Interface substitutions in a nanobody designed against glycine cleavage system protein H

The target is glycine cleavage system protein H from unclassified Thermoplasmata: MTIIEGYNFPEDLYYHKDHAWAKIESDGNIRAGINDFYLKSADEITYIDLPFEDDEVIQGETCARIQSSKWIGKFVSPISGVIIKANLDLELNSTILNKSPYDKGWIIIIKPSNLKQELKNLFKVDNLRPWLKKEIEKAEKNKK

The starting binder is a nanobody (VHH) of 112 residues: EVQLVESGGGLVQAGGSLRLSCVASGIIVDDHTLAWYRQPPGNERDWVATIVADITMYADSVKGRFTVSRDNAKNTLYLQMNSLEPEDTATYYCWDYQNDIWGQGTLVTVSS

Predicted starting complex, target first:
Amino acid sequence: MTIIEGYNFPEDLYYHKDHAWAKIESDGNIRAGINDFYLKSADEITYIDLPFEDDEVIQGETCARIQSSKWIGKFVSPISGVIIKANLDLELNSTILNKSPYDKGWIIIIKPSNLKQELKNLFKVDNLRPWLKKEIEKAEKNKK
Amino acid sequence: EVQLVESGGGLVQAGGSLRLSCVASGIIVDDHTLAWYRQPPGNERDWVATIVADITMYADSVKGRFTVSRDNAKNTLYLQMNSLEPEDTATYYCWDYQNDIWGQGTLVTVSS
């Protein structure tokens, strides 16, 4: 657990600027979900429209729609590749995203197609703070 | 065609070291997710180590004792095994995730 600006950002993950996280698994697959900041900003997630296995995804492009008590949002893929698994538990209980964003709240598992190059476009905990501060400022302005 | 050929196995006493090699053809090792697995006698294949995008990952049972690396000029994946224990006895395989291709394996026997 690593707390940055009041939000949990685990050290072993990569972070996309549109709030997806990526974990490189031991078999080389990529587990992906939505970060703590986005989910706290959204409040309760009431629905997620999961993608299908075998769908192609592109880094930074929307691959799922989400709905919260506050707004309609999106989940972008942090890495390009092919979806090999989607977390069907989220269809039954979307609040898992809020309760366990980095463990039970994973959304997709991806077989990556361009990982080495695409990791260069992602943050780690040691360089995400300037980006996160800007995102927090945007969220505070939108409350006004 | 994609081929992976392991070598470097053999008989070693507990506490010893071995370096395994996996020579690849038909792929460029730097561009692929590559892994070492091992199959102890009479058991399933167990994951040992992965290298992807210059990131290395290890099973808990081998952390600090084994090191995976590659030599891009020789198109070869290595597994350096130190402080070997009898429980490390297994046939060791390299694996290319992108093509789902295995080598034929190299036997490591660690005697007490």
């Amino acid at each position: 657990m690593t707390i940055i600006e009041g939000y949990n950002f685990p050290e072993d993950l990569y972070y996309h600027k549109d709030h997806a996280w990526a974990k490189i698994e031991s078999d080389g697959n990529i587990r992906a979900g939505i970060n703590d900041f986005y989910l706290k900003s959204a409040d309760e997630i009431t629905y997620i429209d999961l993608p299908f296995e075998d769908d192609e995804v592109i880094q930074g492009e929307t691959c799922a729609r989400i709905q919260s008590s506050k707004w309609i949002g999106k989940f972008v893929s942090p890495i390009s590749g092919v979806i090999i698994k989607a977390n069907l538990d989220l269809e039954l209980n979307s609040t898992i995203l809020n309760k366990s964003p980095y463990d039970k709240g994973w959304i997709i598992i991806i077989k990556p197609s361009n990982l080495k190059q695409e990791l260069k476009n992602l943050f780690k905990v040691d360089n995400l703070r300037p980006w996160l501060k800007k995102e927090i400022e945007k969220a505070e302005k939108n409350k006004k | 065609e994609v081929q992976l050929v392991e070598s470097g196995g053999g008989l070693v006493q507990a506490g010893g070291s071995l370096r395994l090699s996996c020579v690849a053809s038909g792929i460029i090792v730097d561009d692929h997710t590559l892994a070492w697995y091992r199959q102890p006698p009479g058991n399933e294949r167990d994951w040992v180590a992965t290298i992807v995008a210059d990131i290395t990952m290890y099973a808990d049972s081998v952390k600090g004792r084994f090191t995976v690396s590659r030599d891009n000029a020789k198109n070869t994946l290595y597994l350096q095994m130190n402080s070997l224990e009898p429980e490390d006895t297994a046939t060791y395989y390299c694996w290319d995730y992108q093509n789902d291709i295995w080598g034929q394996g190299t036997l490591v026997t660690v005697s007490s």

The site comprises the target's Ser26–Asp27 loop, strand residues Tyr14, Ile24, Glu25, Gly28, Asn29, Lys111 and Pro112, and helical residues Leu115, Lys116 and Leu119. Numbering is sequential along each chain and follows no antibody scheme. All structures and outcomes described here come from computation, with no experimental measurement. Each round modifies the incumbent, the best design so far, and is judged against it.

Round 1 tests Ala53Trp in CDR2, where the alanine rests against target Lys116. Predicted affinity is lower, and the starting design is retained. The variant cannot be placed reliably, but an indole may be too large for the space beside the target helix.

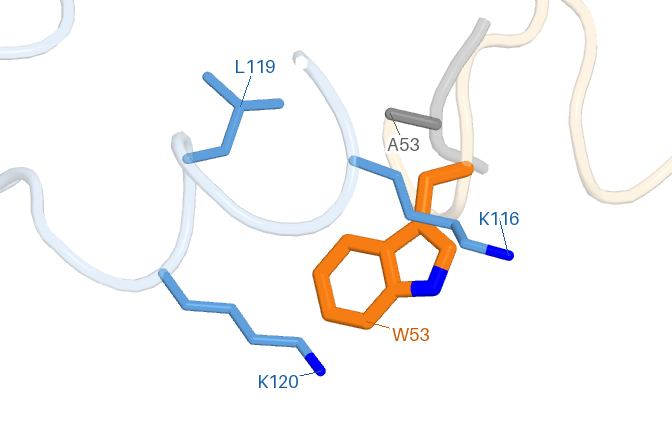
Ala53Trp near target Lys116, Leu119 and Lys120, with the old side chain in gray, the new one in orange and target residues in blue. In every panel, a dashed line is a polar contact in that particular model; only those that persist from model to model count as bonds in the text.

Round 2 makes Tyr97Asp in CDR3. The tyrosine lies against target Gly28, Asn29 and Lys111 and hydrogen-bonds to Asn29. The variant underperforms in silico and is dropped. Its binding mode is uncertain, though a short carboxylate probably cannot cover the surface that the ring occupies.

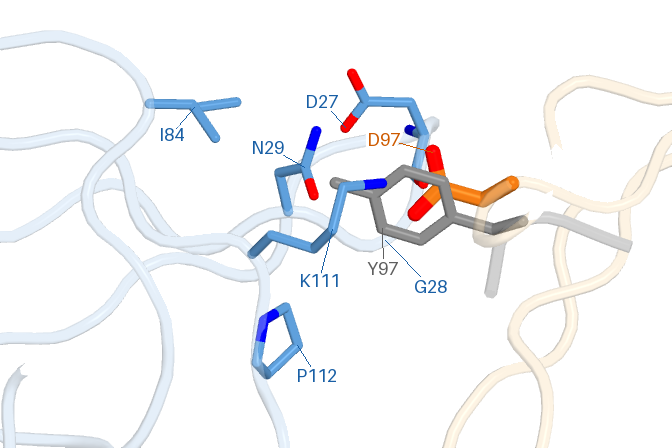
Tyr97Asp with target Gly28, Asn29 and Lys111.

In round 3, Tyr97Trp replaces the same tyrosine with a larger aromatic residue. This design is predicted to bind more weakly, so Tyr97 stays. No dependable model of the complex emerges, but the result suggests that the phenol's shape or hydrogen bonding matters beyond aromaticity alone.

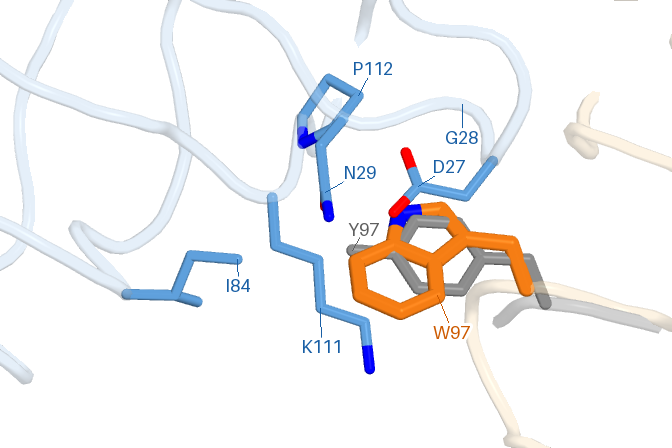
Tyr97Trp with target Gly28, Asn29 and Lys111.

Round 4 introduces Val52Leu in CDR2, where the valine only grazes target Ile24 and Leu115. Predicted affinity is lower, and valine is kept. The leucine's contacts are unresolved; its longer, differently branched side chain may fit poorly even among hydrophobic neighbors.

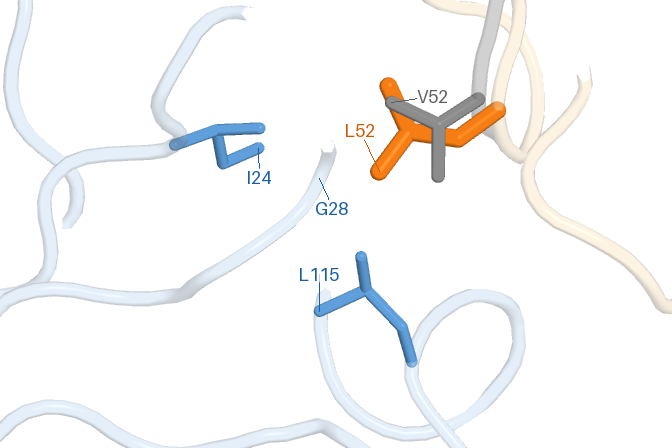
Val52Leu beside target Ile24, Gly28 and Leu115.

Round 5 tests Trp95Glu in CDR3, replacing a tryptophan in marginal contact with target Asp27. The variant outperforms the starting design in silico and becomes the incumbent. Glu95 finds no consistent partner on the target, and binder Tyr97 loses its packing against Gly28, so the contacts do not explain the gain.

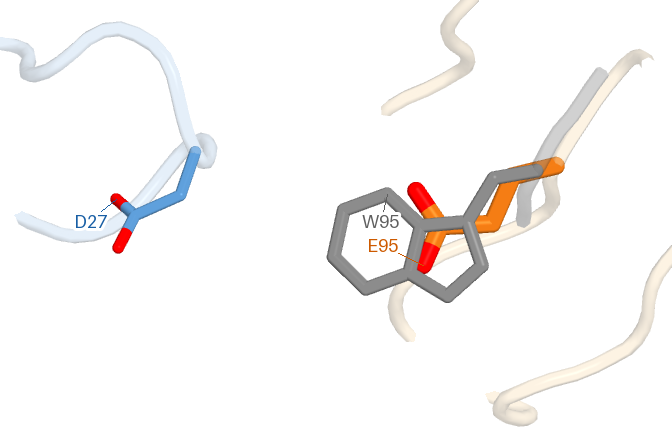
Trp95Glu near target Asp27.

In round 6, Ala53Arg replaces the alanine that sits against target Lys116. The design is predicted to bind far more weakly and is discarded. It has no well-defined placement, but a long cationic side chain beside a lysine plausibly adds charge repulsion to crowding.

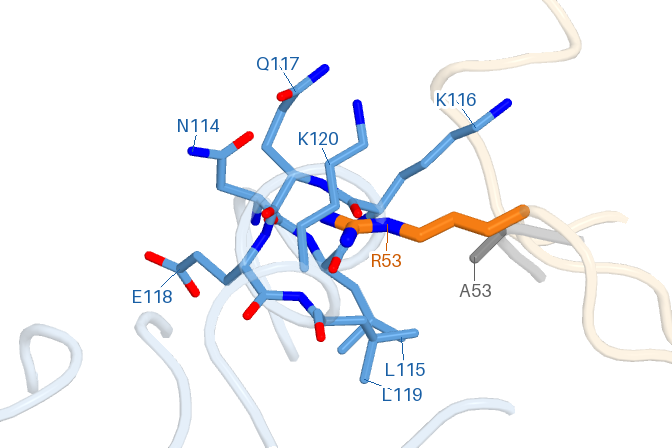
Ala53Arg, laid onto the earlier design's pose, with target Leu115, Lys116, Leu119 and Lys120.

Round 7 makes Met57Phe in CDR2, where the methionine lies across target Ile24, Glu25 and Ser26. Predicted affinity is much higher, and Phe57 joins Glu95 in the incumbent. The ring covers the same residues, while binder Val52 now packs against target Ile24 and binder Ile55 eases away from Tyr14. A flat, rigid side chain probably complements this stretch better than flexible methionine does.

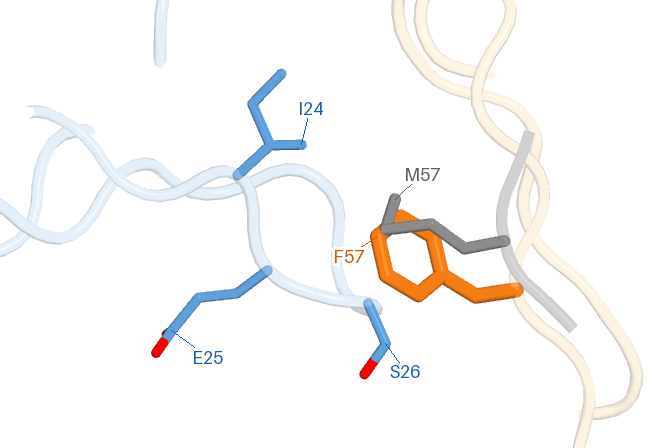
Met57Phe with target Ile24, Glu25 and Ser26.

Round 8 combines Asp54Arg and Phe57Trp in CDR2. Asp54 forms a salt bridge with target Lys116, and Phe57 spans Ile24 to Ser26. The pair underperforms in silico by a wide margin, and neither substitution is kept. The complex cannot be modelled with confidence. Charge reversal beside Lys116 and excess bulk at position 57 are both plausible causes, and this round cannot separate them.

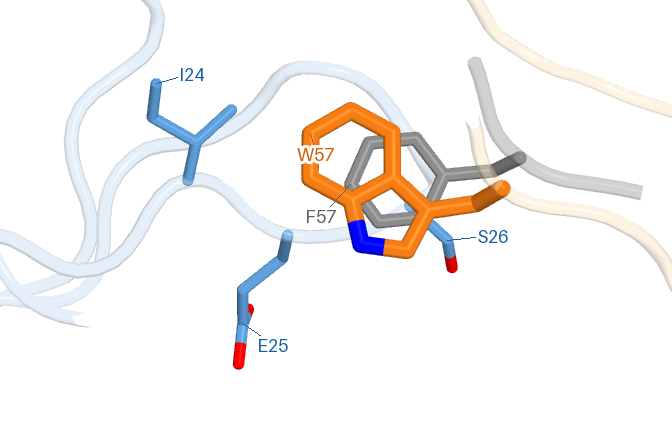
Phe57Trp with target Ile24, Glu25 and Ser26.

Round 9 tests Ile55Phe in CDR2, where the isoleucine now only brushes target Tyr14 and Ile24. Predicted affinity is lower, leaving the incumbent unchanged. The phenylalanine does pack against both residues, so the contacts offer no clear reason for the loss; added contact here need not mean a better design.

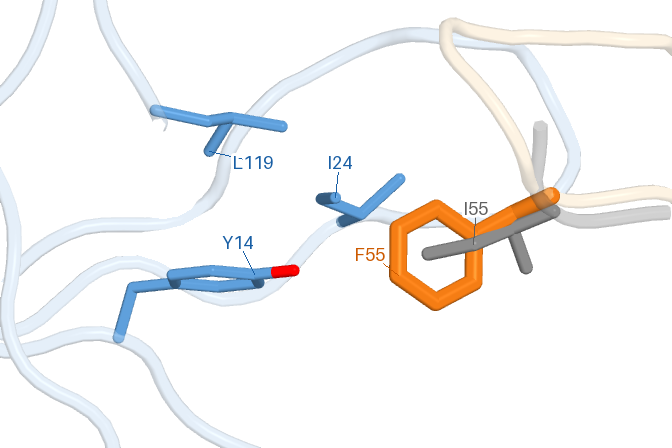
Ile55Phe near target Tyr14, Ile24 and Leu119.

Round 10 pairs Asp31Gly in CDR1 with Thr50Ser in CDR2. Asp31 has no persistent target contact, while Thr50 hydrogen-bonds to the backbone of target Ser26. The variant is predicted to bind more tightly, and both substitutions are carried forward. Ser50 keeps the hydrogen bond, and Gly31 lightly touches Lys116. Binder Thr33 and Tyr97 gain packing against target Gly28, as does binder Asp54 against Lys116. Smaller residues may let the surfaces settle closer, although neither substitution can be credited alone.

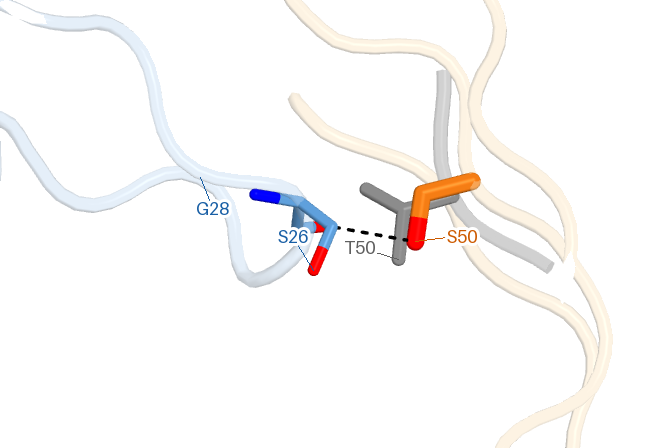
Thr50Ser with target Ser26 and Gly28.

In round 11, Gln98Trp replaces a CDR3 glutamine that hydrogen-bonds to the backbone of target Pro112. Predicted affinity is much lower, and Gln98 stays. The tryptophan makes only glancing contact with Pro112, Ser113 and Leu115. Binder Tyr97 loses a backbone hydrogen bond to target Lys111 and binder Asp54 its packing against Lys116, although binder Ile55 regains Tyr14. The indole likely sacrifices a polar anchor and unsettles the adjacent backbone.

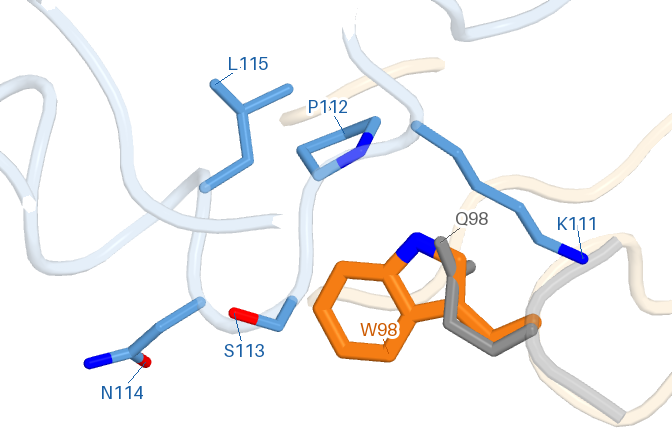
Gln98Trp alongside target residues Lys111 to Leu115.

Round 12 makes Tyr97Leu. In the incumbent, the tyrosine packs against target Gly28, Asn29 and Lys111, with a hydrogen bond to Asn29 and a backbone hydrogen bond to Lys111. The variant is predicted to bind far more weakly and is set aside. Leucine contacts only target Asp27, and the salt bridge from binder Asp100 to Lys111 disappears, while binder Ile55 again meets Tyr14. Taken with the aspartate and tryptophan results, this suggests that tyrosine's combination of ring and hydroxyl holds CDR3 in place.

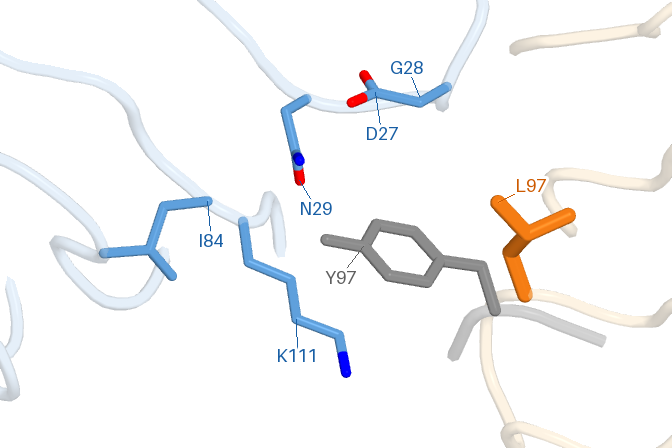
Tyr97Leu with target Asp27, Gly28, Asn29 and Lys111.

Round 13 tests Ala53Val, with the alanine now resting against target Leu115 and Lys116. The design outperforms the incumbent in silico and replaces it. Valine keeps both contacts. Binder Asp54 loses its packing and salt bridge with Lys116, but that lysine is also no longer close to the like-charged binder Arg70. A compact hydrophobic group may fill a space too small for tryptophan or arginine, and reduced repulsion may contribute.

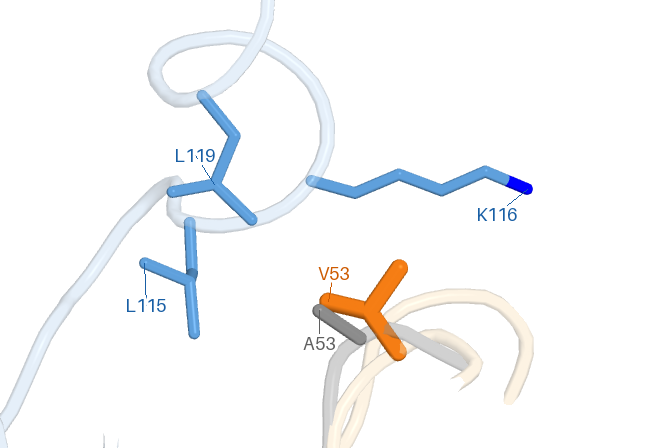
Ala53Val with target Leu115, Lys116 and Leu119.

Round 14 introduces Gly31Phe in CDR1, where the glycine makes faint contact with target Lys116. Predicted affinity is lower, so glycine remains. Binder Phe31 and Asp30 both pack against Lys116, but the lysine is once more near binder Arg70. That repulsion, or the loss of glycine's backbone freedom, may outweigh the added packing.

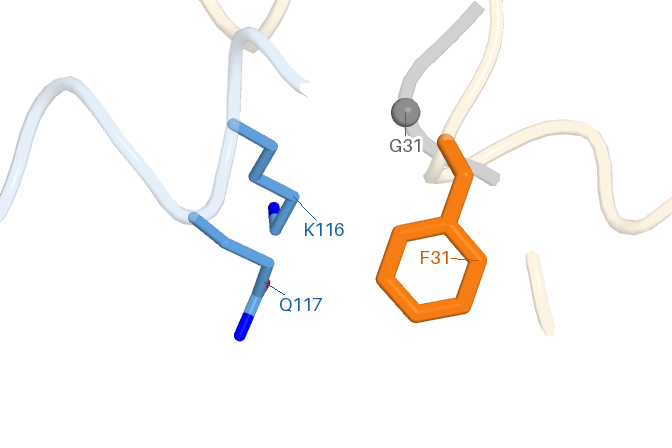
Gly31Phe near target Lys116 and Gln117.

In round 15, Ser50Asn replaces the serine that hydrogen-bonds to the backbone of target Ser26. The variant underperforms in silico and is not adopted. Asparagine preserves the bond, but packing is lost between binder framework residue Trp47 and Ser26, and between binder Tyr97 and target Gly28. The larger amide probably holds the target loop farther away.

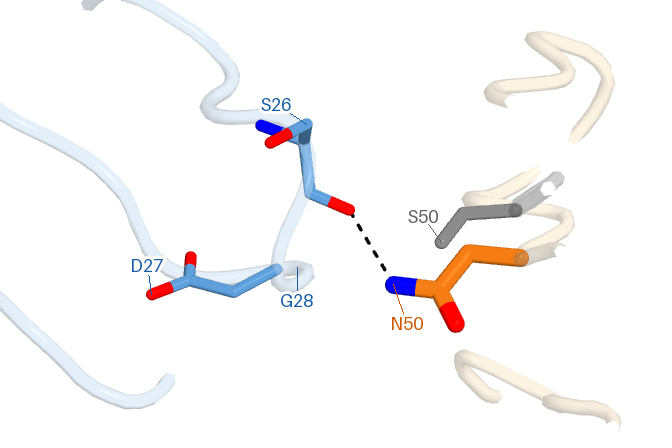
Ser50Asn with target Ser26, Asp27 and Gly28.

The best design overall carries Asp31Gly, Thr50Ser, Ala53Val, Met57Phe and Trp95Glu. Its interface is modelled with confidence, and it is predicted to bind far more tightly than the starting nanobody.

Its sequence is: EVQLVESGGGLVQAGGSLRLSCVASGIIVDGHTLAWYRQPPGNERDWVASIVVDITFYADSVKGRFTVSRDNAKNTLYLQMNSLEPEDTATYYCEDYQNDIWGQGTLVTVSS

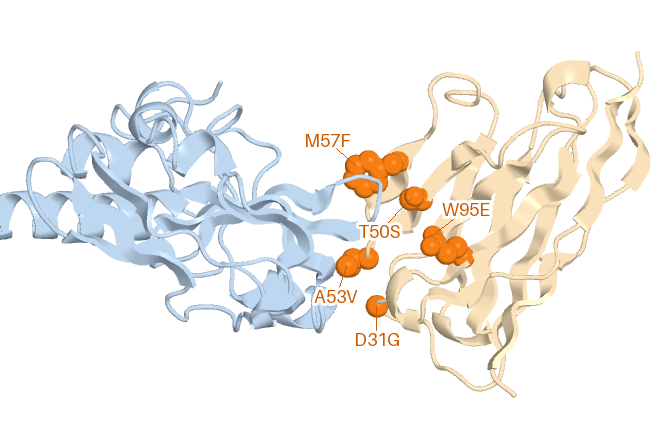
The whole final complex, with the target in pale blue, the binder in pale orange and the side chains that differ from the start as orange spheres.

The predictions favor a binder that fits closely around target residues Ile24 to Asn29. On the binder, this means phenylalanine at 57 across Ile24 to Ser26, Trp47 against Ser26, a small hydroxyl side chain at 50 bonded to the Ser26 backbone, and Thr33 and Val52 against Gly28, with Val52 also reaching Ile24. In CDR3, tyrosine is preferred at 97 over every alternative tried, glutamine over tryptophan at 98 and, for unclear reasons, glutamate over tryptophan at 95. Against target Leu115 and Lys116, a compact hydrophobic residue such as valine suits position 53. Binder Asp30 and Asp100 supply acidic partners for target Lys116 and Lys111, respectively.

The predictions disfavor large aromatic residues at binder positions 31, 53, 55 and 98, longer side chains at 50 and 52, and probably positive charge near target Lys116. Added bulk that creates new contacts can still lower predicted affinity, so the models favor side chains sized to preserve the packing and hydrogen bonds around the target loop.